Scientist: The target is NUMOD4, possibly one domain of a longer protein: MENWKDIPGFEGRYQVSDLGRVRSLPRLVRSVSKRGLEFERPVGGVILRPGSCRGYLIVNLSGRGTIAVHLLVARAFLPCEELGLQVNHIDGIKAHNQRINLEWVTIKENQDHAVTTGLRKQSMPVKDPATGEVFASKARAIRAHGKQARKWSTT
The binder is a nanobody, numbered sequentially from its first residue: QVQLVESGGGLVQAGGSLRLSCAASGFTSEVWRMEWYRQAPGKEREGVASTSRYGHGTRYADSVKGRFTISRDNAKNTVYLQMNSLKPEDTAVYYCNVVAKRRGGPPKEYWGQGTQVTVSA

The two are predicted to dock like this:
Amino acid sequence: MENWKDIPGFEGRYQVSDLGRVRSLPRLVRSVSKRGLEFERPVGGVILRPGSCRGYLIVNLSGRGTIAVHLLVARAFLPCEELGLQVNHIDGIKAHNQRINLEWVTIKENQDHAVTTGLRKQSMPVKDPATGEVFASKARAIRAHGKQARKWSTT
Amino acid sequence: QVQLVESGGGLVQAGGSLRLSCAASGFTSEVWRMEWYRQAPGKEREGVASTSRYGHGTRYADSVKGRFTISRDNAKNTVYLQMNSLKPEDTAVYYCNVVAKRRGGPPKEYWGQGTQVTVSA
Repeated sequence: MENWKDIPGFEGRYQVSDLGRVRSLPRLVRSVSKRGLEFERPVGGVILRPGSCRGYLIVNLSGRGTIAVHLLVARAFLPCEELGLQVNHIDGIKAHNQRINLEWVTIKENQDHAVTTGLRKQSMPVKDPATGEVFASKARAIRAHGKQARKWSTT
Repeated sequence: QVQLVESGGGLVQAGGSLRLSCAASGFTSEVWRMEWYRQAPGKEREGVASTSRYGHGTRYADSVKGRFTISRDNAKNTVYLQMNSLKPEDTAVYYCNVVAKRRGGPPKEYWGQGTQVTVSA
């Protein structure tokens, strides 16, 4: 069963589900016609269609702007807030924003997890041409061998 | 078979301490997120504390922050809740919750049977 909670600061306007969906709630808003007349029109009552930014799903909340879906889910359903934590996708798939697939992690944990599980597949392994040693990414190779590793080929 | 074995609940006077344990066994995949929840009579189940796979991403409910400490021992697949300075409002059934990463599918969530914690005035 899908559970919905109000998004803080948007009570009565937007909700987020534990399955990673965001909905607007039906309401009337005051509007001005092209001739300057005030009227009310219905808005909301829909499941928002998320956009994508670097594989992460994002939504636009009127009056706030763009926010990642995984942050809305984690804040609503993993409610123990602490500064300095990030949200990790346990299965490594950035669009899978169900509550059970999310955990709060430190920045270091998130970086180590992403490299270990292949979440950062664009961080391709590189090989030291002199020794044959393989590093998980160019960044790691640079930390080990300095700027010369910038020119090493991916494997 | 998956098993979650909880222990450490009981009756304690206000100001006292208890340590809850939940040992997770029988998993064929990696145990990831481990959490504690509680449910007092007539109330919704609420999250108490959460720890990430490596134990460094810890989170606490505001009502227990500074008094409770979650920790885990990955060698034993065991999560702990050290509860200090207990108050009568901490009285509840405490549940452990484990999320395991599955091979070829979404993670799966498991719940313990719960252990009663009662804090007398």

Colleague: Everything here is computed: the structures come from a prediction model, and its interface score, not an assay, decides whether a mutant counts as better or worse.

Scientist: Start with Arg53Gln, in CDR2. The backbone of the binder's Arg53 hydrogen-bonds to the target's Glu103. Does the Arg53Gln variant show enhanced affinity over the parent sequence?

Colleague: No, diminished, by prediction. The model no longer settles on a confident placement, so there are no new contacts to read. Gln53 is polar but uncharged, and losing a positive charge near the acidic Glu103 may contribute. The starting sequence remains the parent.

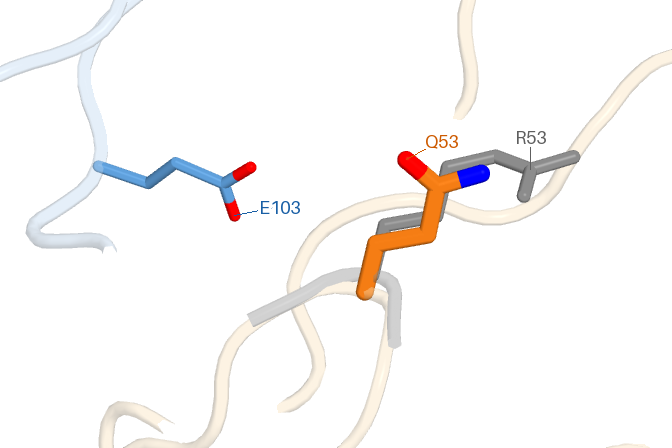
Close-up of Arg53Gln with the target's Glu103, the old side chain in gray, the new one in orange and target residues in blue. Only one of the repeated predictions is pictured each time, with dashes for its possible hydrogen bonds; the text follows the consensus of the predictions, so the two can differ.

Scientist: Next, Lys108Glu in CDR3. Lys108 has no steady contact with the target. Is this charge reversal harmful or helpful?

Colleague: Neither, apparently; predicted binding is about the same. Glu108 only grazes the target's Ile100. Elsewhere, the binder's Tyr37 now packs against Pro79, Lys65 forms a salt bridge with Glu82 and Lys101 rests on Asp91, while Pro107 loses Ile90. The old side chain had little at stake, which may be why the reversal is tolerated. The parent sequence doesn't change.

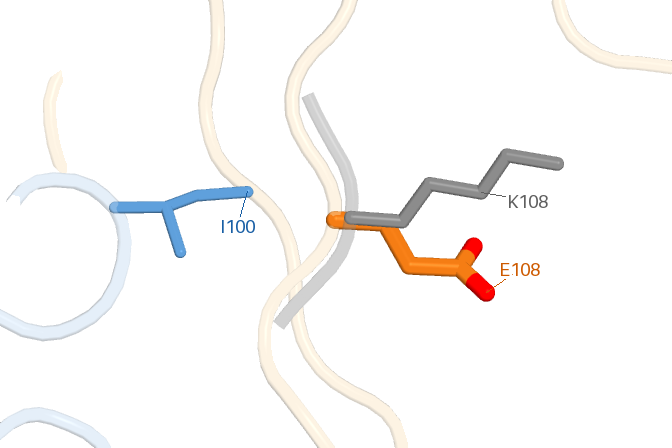
Close-up of Lys108Glu with the target's Ile100.

Scientist: Val48Ala trims a framework side chain that makes only slight contact with the target's Cys80. Does it render the binder less effective at binding the target?

Colleague: No; equally effective, as far as the model can tell. Ala48 has no steady contact. Nearby, the binder's Ser50 now packs on Pro79, and Arg59 packs on Glu82 and hydrogen-bonds to its backbone. The smaller side chain probably gives up little because Val48 contributed little. The mutation isn't carried forward.

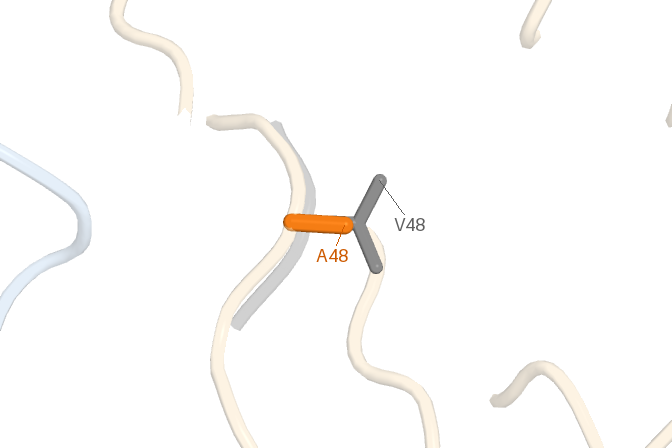
Close-up of Val48Ala, with no target residue close enough to be drawn.

Scientist: Now CDR3 again. Pro107 packs against the target's Ile90 and Asn101. Say we engineered Pro107Trp into the binder. Gain, loss, or no real change in binding?

Colleague: No real change is predicted. Trp107 keeps Ile90 but loses Asn101, and the whole pose shifts. The binder's Tyr54 reaches Thr116, Arg59 forms a salt bridge with the target's Glu109, and Lys65 forms one with Glu82. In exchange, Arg33 loses its packing on Glu103 and its hydrogen bond to the backbone of Arg99, and Ser52 loses its hydrogen bond to the target's Glu109. A large aromatic side chain can still cover Ile90, which may help it break even. The parent sequence stays put.

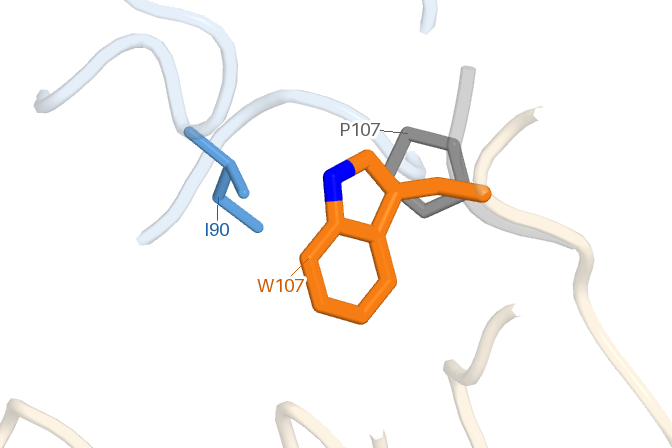
Close-up of Pro107Trp with the target's Ile90, the old binder laid onto the new pose.

Scientist: Here are two mutations together, Ser29Gly/Tyr54Ile. Ser29, in CDR1, has no steady target contact; Tyr54, in CDR2, packs on the target's Glu109. Would the pair help or hurt the interaction with the target?

Colleague: Help, according to the prediction. Ile54 still packs on the target's Glu109, and Gly29 touches nothing steadily. The listed contacts therefore don't explain the gain, and nothing here separates one mutation from the other. Both are carried forward into the new parent sequence.

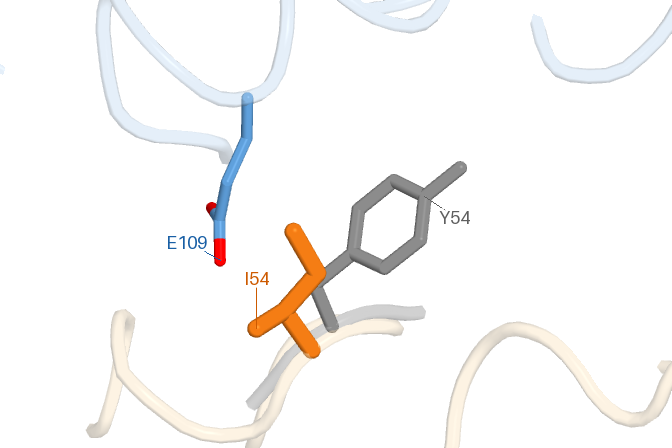
Close-up of Tyr54Ile with the target's Glu109.

Scientist: On that parent, take Ser52Phe in CDR2. Ser52 packs on the target's Val105 and hydrogen-bonds to its Glu109. Does the mutant show enhanced affinity over the parent sequence?

Colleague: No, its predicted affinity is diminished. Phe52 packs on Glu103 instead, and the pose shifts. The binder's Trp32 trades His113 for Asn101, Arg33 leaves Glu103 and Arg59 leaves Trp104. Arg53 gains a hydrogen bond to the backbone of Ile90, and Ile54 gains packing on His113. Phe is much bulkier than Ser, so crowding is a reasonable guess. The mutation is dropped.

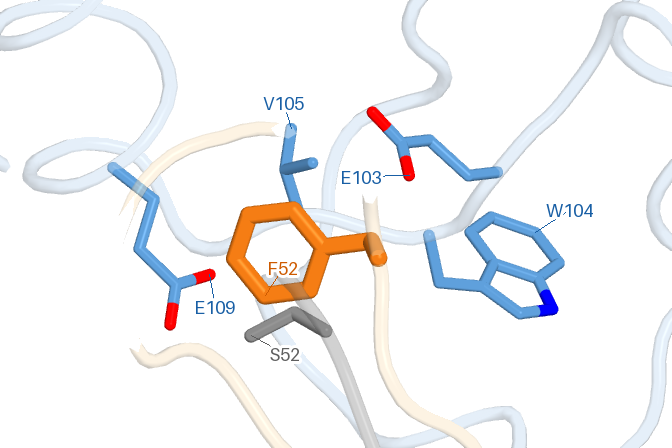
Close-up of Ser52Phe with the target's Glu103, Trp104, Val105 and Glu109.

Scientist: The binder has its own Glu109, in CDR3. It forms a salt bridge with the target's Arg99 and packs on Ile100. Is Glu109Asn harmful or helpful?

Colleague: Harmful, apparently, with a large predicted drop. Asn109 still packs on Ile100, but the salt bridge is gone. The binder's Tyr37 picks up a hydrogen bond to Arg99 and Val99 packs on Ile100, yet neither seems to compensate. Asn is neutral, so the likely cost is the lost charge pairing with Arg99. The parent sequence keeps Glu109.

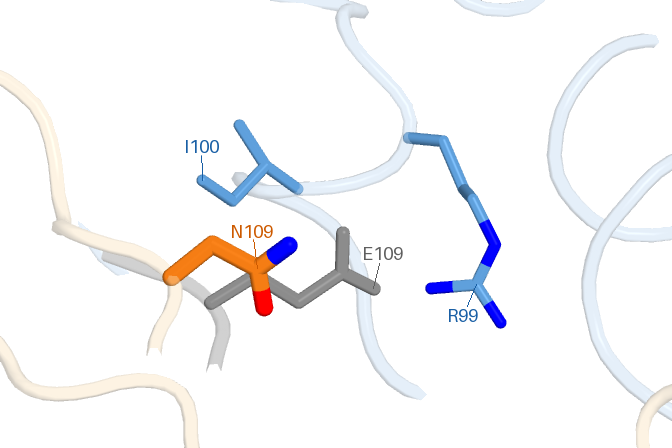
Close-up of Glu109Asn with the target's Arg99 and Ile100.

Scientist: Ala49Ser is a small framework change at a residue without steady target contact. Does it render the binder less effective at binding the target?

Colleague: No, more effective, in the model's estimate. Ser49 makes no steady contact either, so the interface offers no explanation. Ala49Ser joins the parent sequence alongside Ser29Gly and Tyr54Ile.

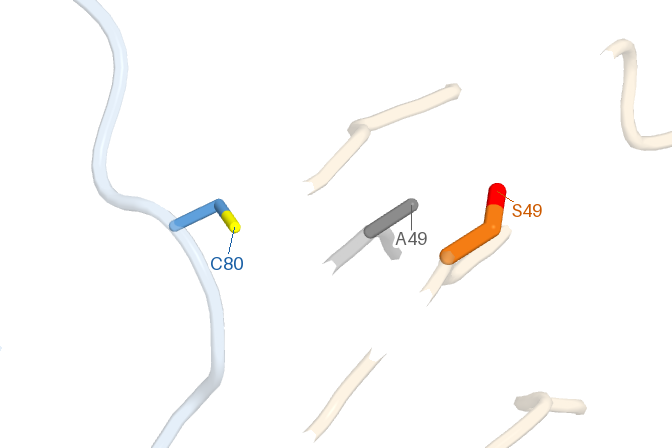
Close-up of Ala49Ser with the target's Cys80.

Scientist: Back to Pro107, which still packs on the target's Ile90 and Asn101. Say we engineered Pro107Asp into the binder. Gain, loss, or no real change in binding?

Colleague: Loss, by prediction. Asp107 gives up both contacts and only skims Ile100. Ile54 gains His113, but Ser52 loses its hydrogen bond to the target's Glu109 and Arg59 loses Trp104. A charged side chain is a poor match for greasy Ile90, whereas the uncharged Trp tried earlier kept that contact. Pro107 stays.

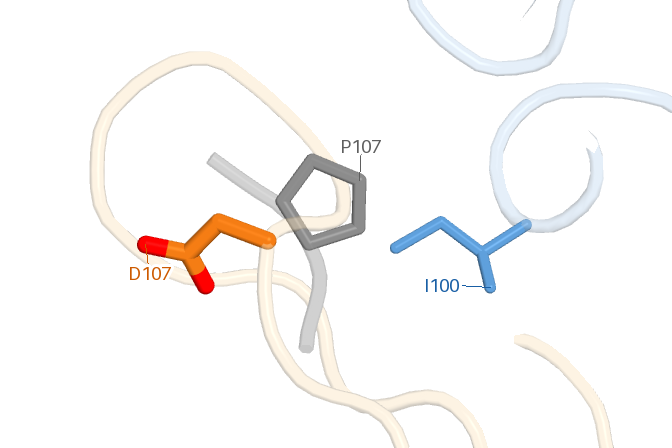
Close-up of Pro107Asp with the target's Ile100, the old binder laid onto the new pose.

Scientist: Consider Glu109Thr in the binder, where Glu109 pairs with the target's Arg99 and packs on Ile100. Would it help or hurt the interaction with the target?

Colleague: Hurt, and badly, in the prediction. The model finds no placement it trusts, so Thr109 has no contacts to interpret. Thr is neutral and cannot form the salt bridge with Arg99, which is the probable problem. The parent sequence is unchanged.

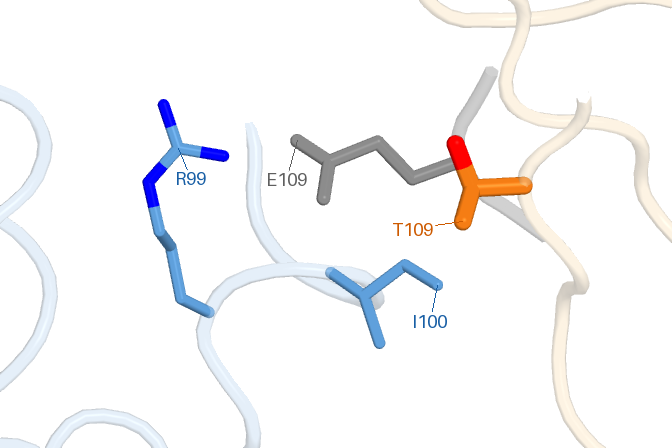
Close-up of Glu109Thr with the target's Arg99 and Ile100.

Scientist: Ile54Tyr/Glu109Trp restores the original Tyr54 and puts an aromatic at 109. In the current parent, Ile54 has no steady contact, while the binder's Glu109 holds Arg99 and Ile100. Does the double mutant show enhanced affinity over the parent sequence?

Colleague: No, it is predicted to be much diminished. Again there is no reliable pose, so neither new side chain can be assigned contacts. Trp109 has no negative charge to offer Arg99, a plausible part of the trouble, but the pair can't be split into separate effects. Neither mutation is kept.

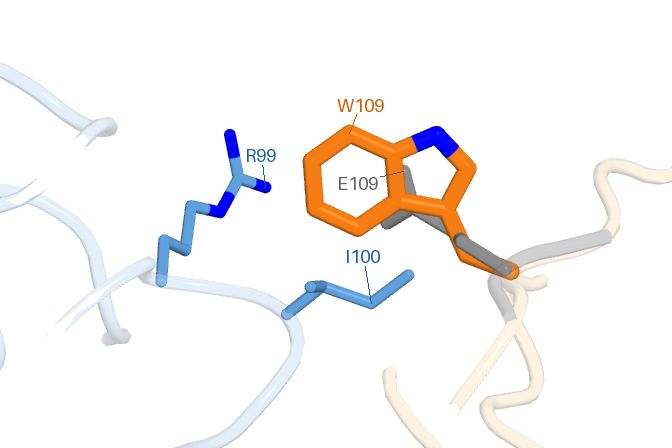
Close-up of Glu109Trp with the target's Arg99 and Ile100.

Scientist: Ser52Gly removes the side chain that hydrogen-bonds to the target's Glu109. Is it harmful or helpful?

Colleague: Helpful, apparently; predicted binding improves. Gly52 has no steady contact, so the contacts alone don't account for the gain. Since bulky Phe52 scored worse and tiny Gly52 scores better, limited room at this position is a possible reading. Ser52Gly is carried forward, joining Ser29Gly, Ala49Ser and Tyr54Ile.

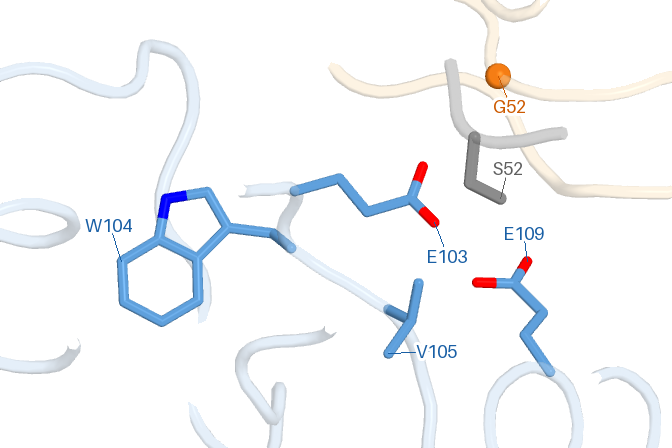
Close-up of Ser52Gly with the target's Glu103, Trp104, Val105 and Glu109.

Scientist: Glu109Arg reverses the charge on the binder residue that pairs with the target's Arg99 and packs on Ile100. Does it render the binder less effective at binding the target?

Colleague: Yes, far less effective, by prediction. Arg109 now sits near Arg99, like charge against like, and the pose shifts. The binder's Arg33 moves away from Arg99 to form a salt bridge with Glu103 and pack on it, but loses its hydrogen bond to the backbone of Leu102. Trp32 loses His113, and Tyr37 gains a hydrogen bond to Arg99. Repulsion at Arg99 is the likely culprit. The parent sequence stands.

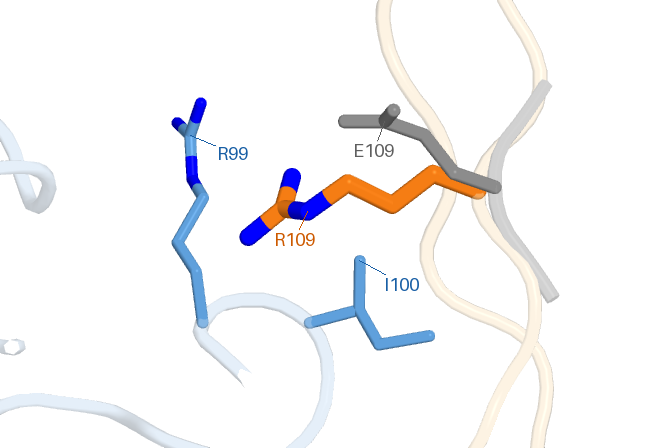
Close-up of Glu109Arg with the target's Arg99 and Ile100, the old binder laid onto the new pose.

Scientist: Pro106, in CDR3, has no steady target contact. Say we engineered Pro106Gly into the binder. Gain, loss, or no real change in binding?

Colleague: Loss, the model predicts. Gly106 touches nothing steadily either, but the pose shifts around it. The binder's Trp32 loses its hydrogen bond to Glu103 and its packing on His113, settling on Asp91 and Asn101. Tyr37 leaves Pro79, while Arg33 gains a hydrogen bond to the backbone of Arg99. Gly is more flexible than Pro, so a looser loop may be to blame. Pro106 is retained.

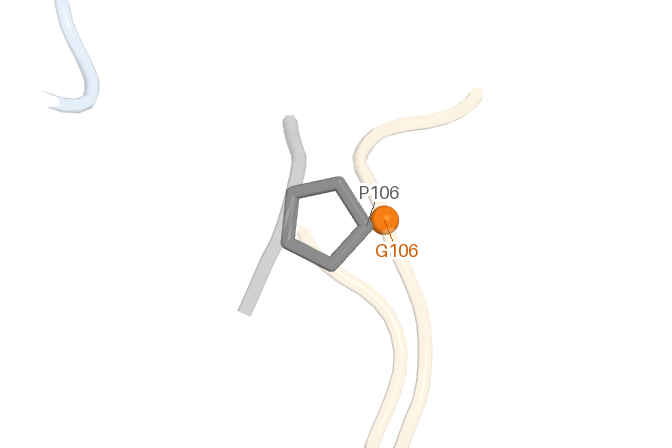
Close-up of Pro106Gly, with no target residue close enough to be drawn.

Scientist: Ile54Gly/Lys101Phe changes CDR2 and CDR3 together. Ile54 has no steady contact; Lys101 packs on the target's Ile90 and Asp91. Would the pair help or hurt the interaction with the target?

Colleague: Hurt, on the computed evidence. Phe101 packs on the same two residues and Gly54 touches nothing steadily, though the pose shifts. Phe lacks the positive charge that Lys brings near Asp91, which may matter, but the two mutations can't be told apart. Both are left out.

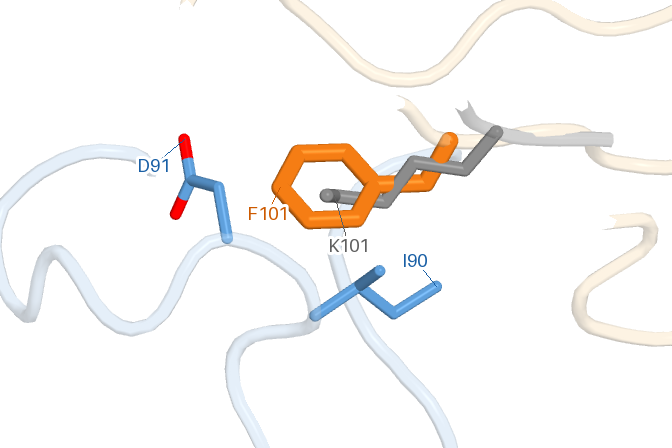
Close-up of Lys101Phe with the target's Ile90 and Asp91.

Scientist: Glu109Asp keeps the negative charge at the binder position that bridges to Arg99 and packs on Ile100. Does the variant show enhanced affinity over the parent sequence?

Colleague: No, diminished in the prediction, though not by the wide margin seen with the uncharged or reversed side chains there. Asp109 keeps both the salt bridge and Ile100. The pose shifts, however: the binder's Trp32 swaps Glu103 and His113 for Asn101, Lys101 loses Ile90, and Arg33 gains hydrogen bonds to the backbone of Arg99 and Ile100. Asp is shorter than Glu, so holding Arg99 may pull the rest out of place. Glu109 stays.

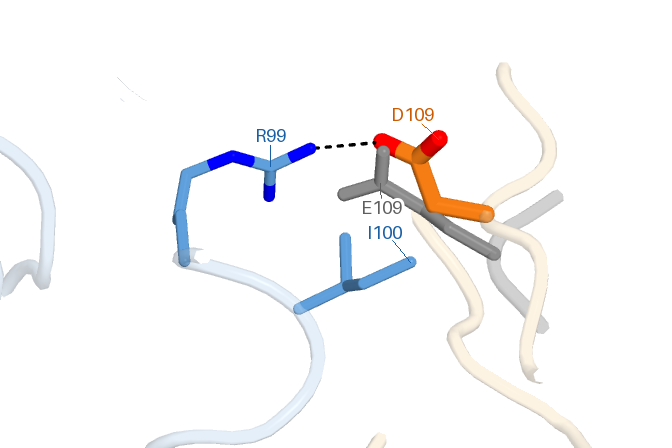
Close-up of Glu109Asp with the target's Arg99 and Ile100.

Scientist: Gly47Val/Glu109Gln pairs a framework change with a neutral look-alike of Glu. Gly47 just brushes the target's Pro79; the binder's Glu109 has its salt bridge to Arg99 and its packing on Ile100. Is the pair harmful or helpful?

Colleague: Harmful, apparently, with a large predicted loss. Val47 packs on Pro79 and Gln109 keeps Ile100, but the salt bridge disappears. The pose shifts, Tyr37 leaves Pro79 and Lys101 leaves Asp91. Gln is close to Glu in size but uncharged, so the missing charge is a likely factor; Val47's share is unknown. Neither mutation is adopted.

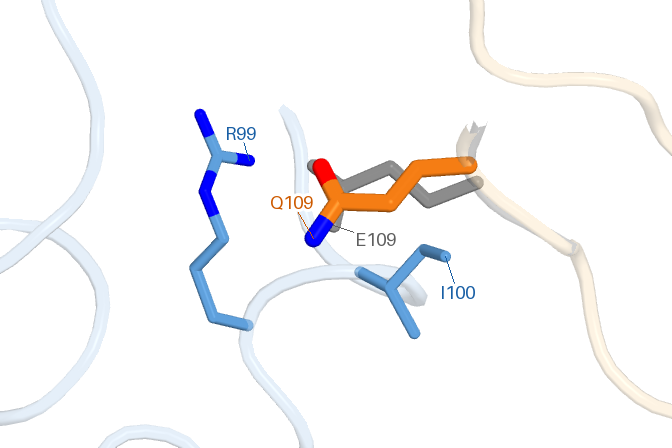
Close-up of Glu109Gln with the target's Arg99 and Ile100.

Scientist: Which sequence ends up best overall?

Colleague: The parent carrying Ser29Gly/Ala49Ser/Ser52Gly/Tyr54Ile, predicted to be far better than the start: QVQLVESGGGLVQAGGSLRLSCAASGFTGEVWRMEWYRQAPGKEREGVSSTGRIGHGTRYADSVKGRFTISRDNAKNTVYLQMNSLKPEDTAVYYCNVVAKRRGGPPKEYWGQGTQVTVSA

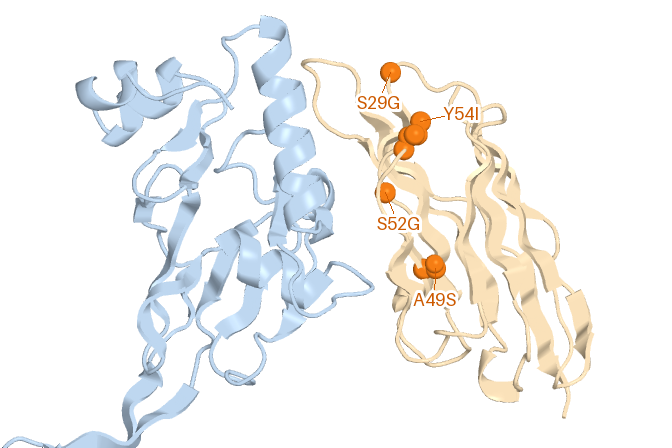
The whole final complex, with the target in pale blue, the binder in pale orange and the side chains that differ from the start as orange spheres.

Scientist: So what does this target want from a binder?

Colleague: Above all, the predictions favor Glu at binder position 109, facing the target's Arg99 and Ile100. Every replacement scores worse. Asp, which keeps the charge, loses less than the neutral or positive ones, though two of those came with a second mutation.

At 107, they favor an uncharged side chain that can cover Ile90: Pro or Trp, not Asp. At 106, Pro is preferred to Gly. At 52, small is better, with Gly ahead of Ser and Ser ahead of Phe. Arg53 is worth keeping over Gln.

Scientist: And the rest of the interface?

Colleague: In the final model, Trp32 packs on Ile90 and His113, and Lys101 on Ile90 and Asp91. Arg59 and Lys65 form salt bridges with the target's Glu109 and Glu82, so positive charge suits that acidic side. Arg33 hydrogen-bonds to the backbone of Leu102 despite sitting near Arg99. Of these, only Lys101 was varied, and only alongside Ile54Gly, so their importance is inferred from contacts.

Scientist: What should a designer avoid?

Colleague: Neutral or positive side chains opposite Arg99, a charge such as Asp over Ile90, and bulk at 52. Contacts aren't the whole story, either: Ala49Ser and Ser52Gly both improve the prediction without adding a contact of their own, and the gain from Ser29Gly/Tyr54Ile can't be assigned to either mutation.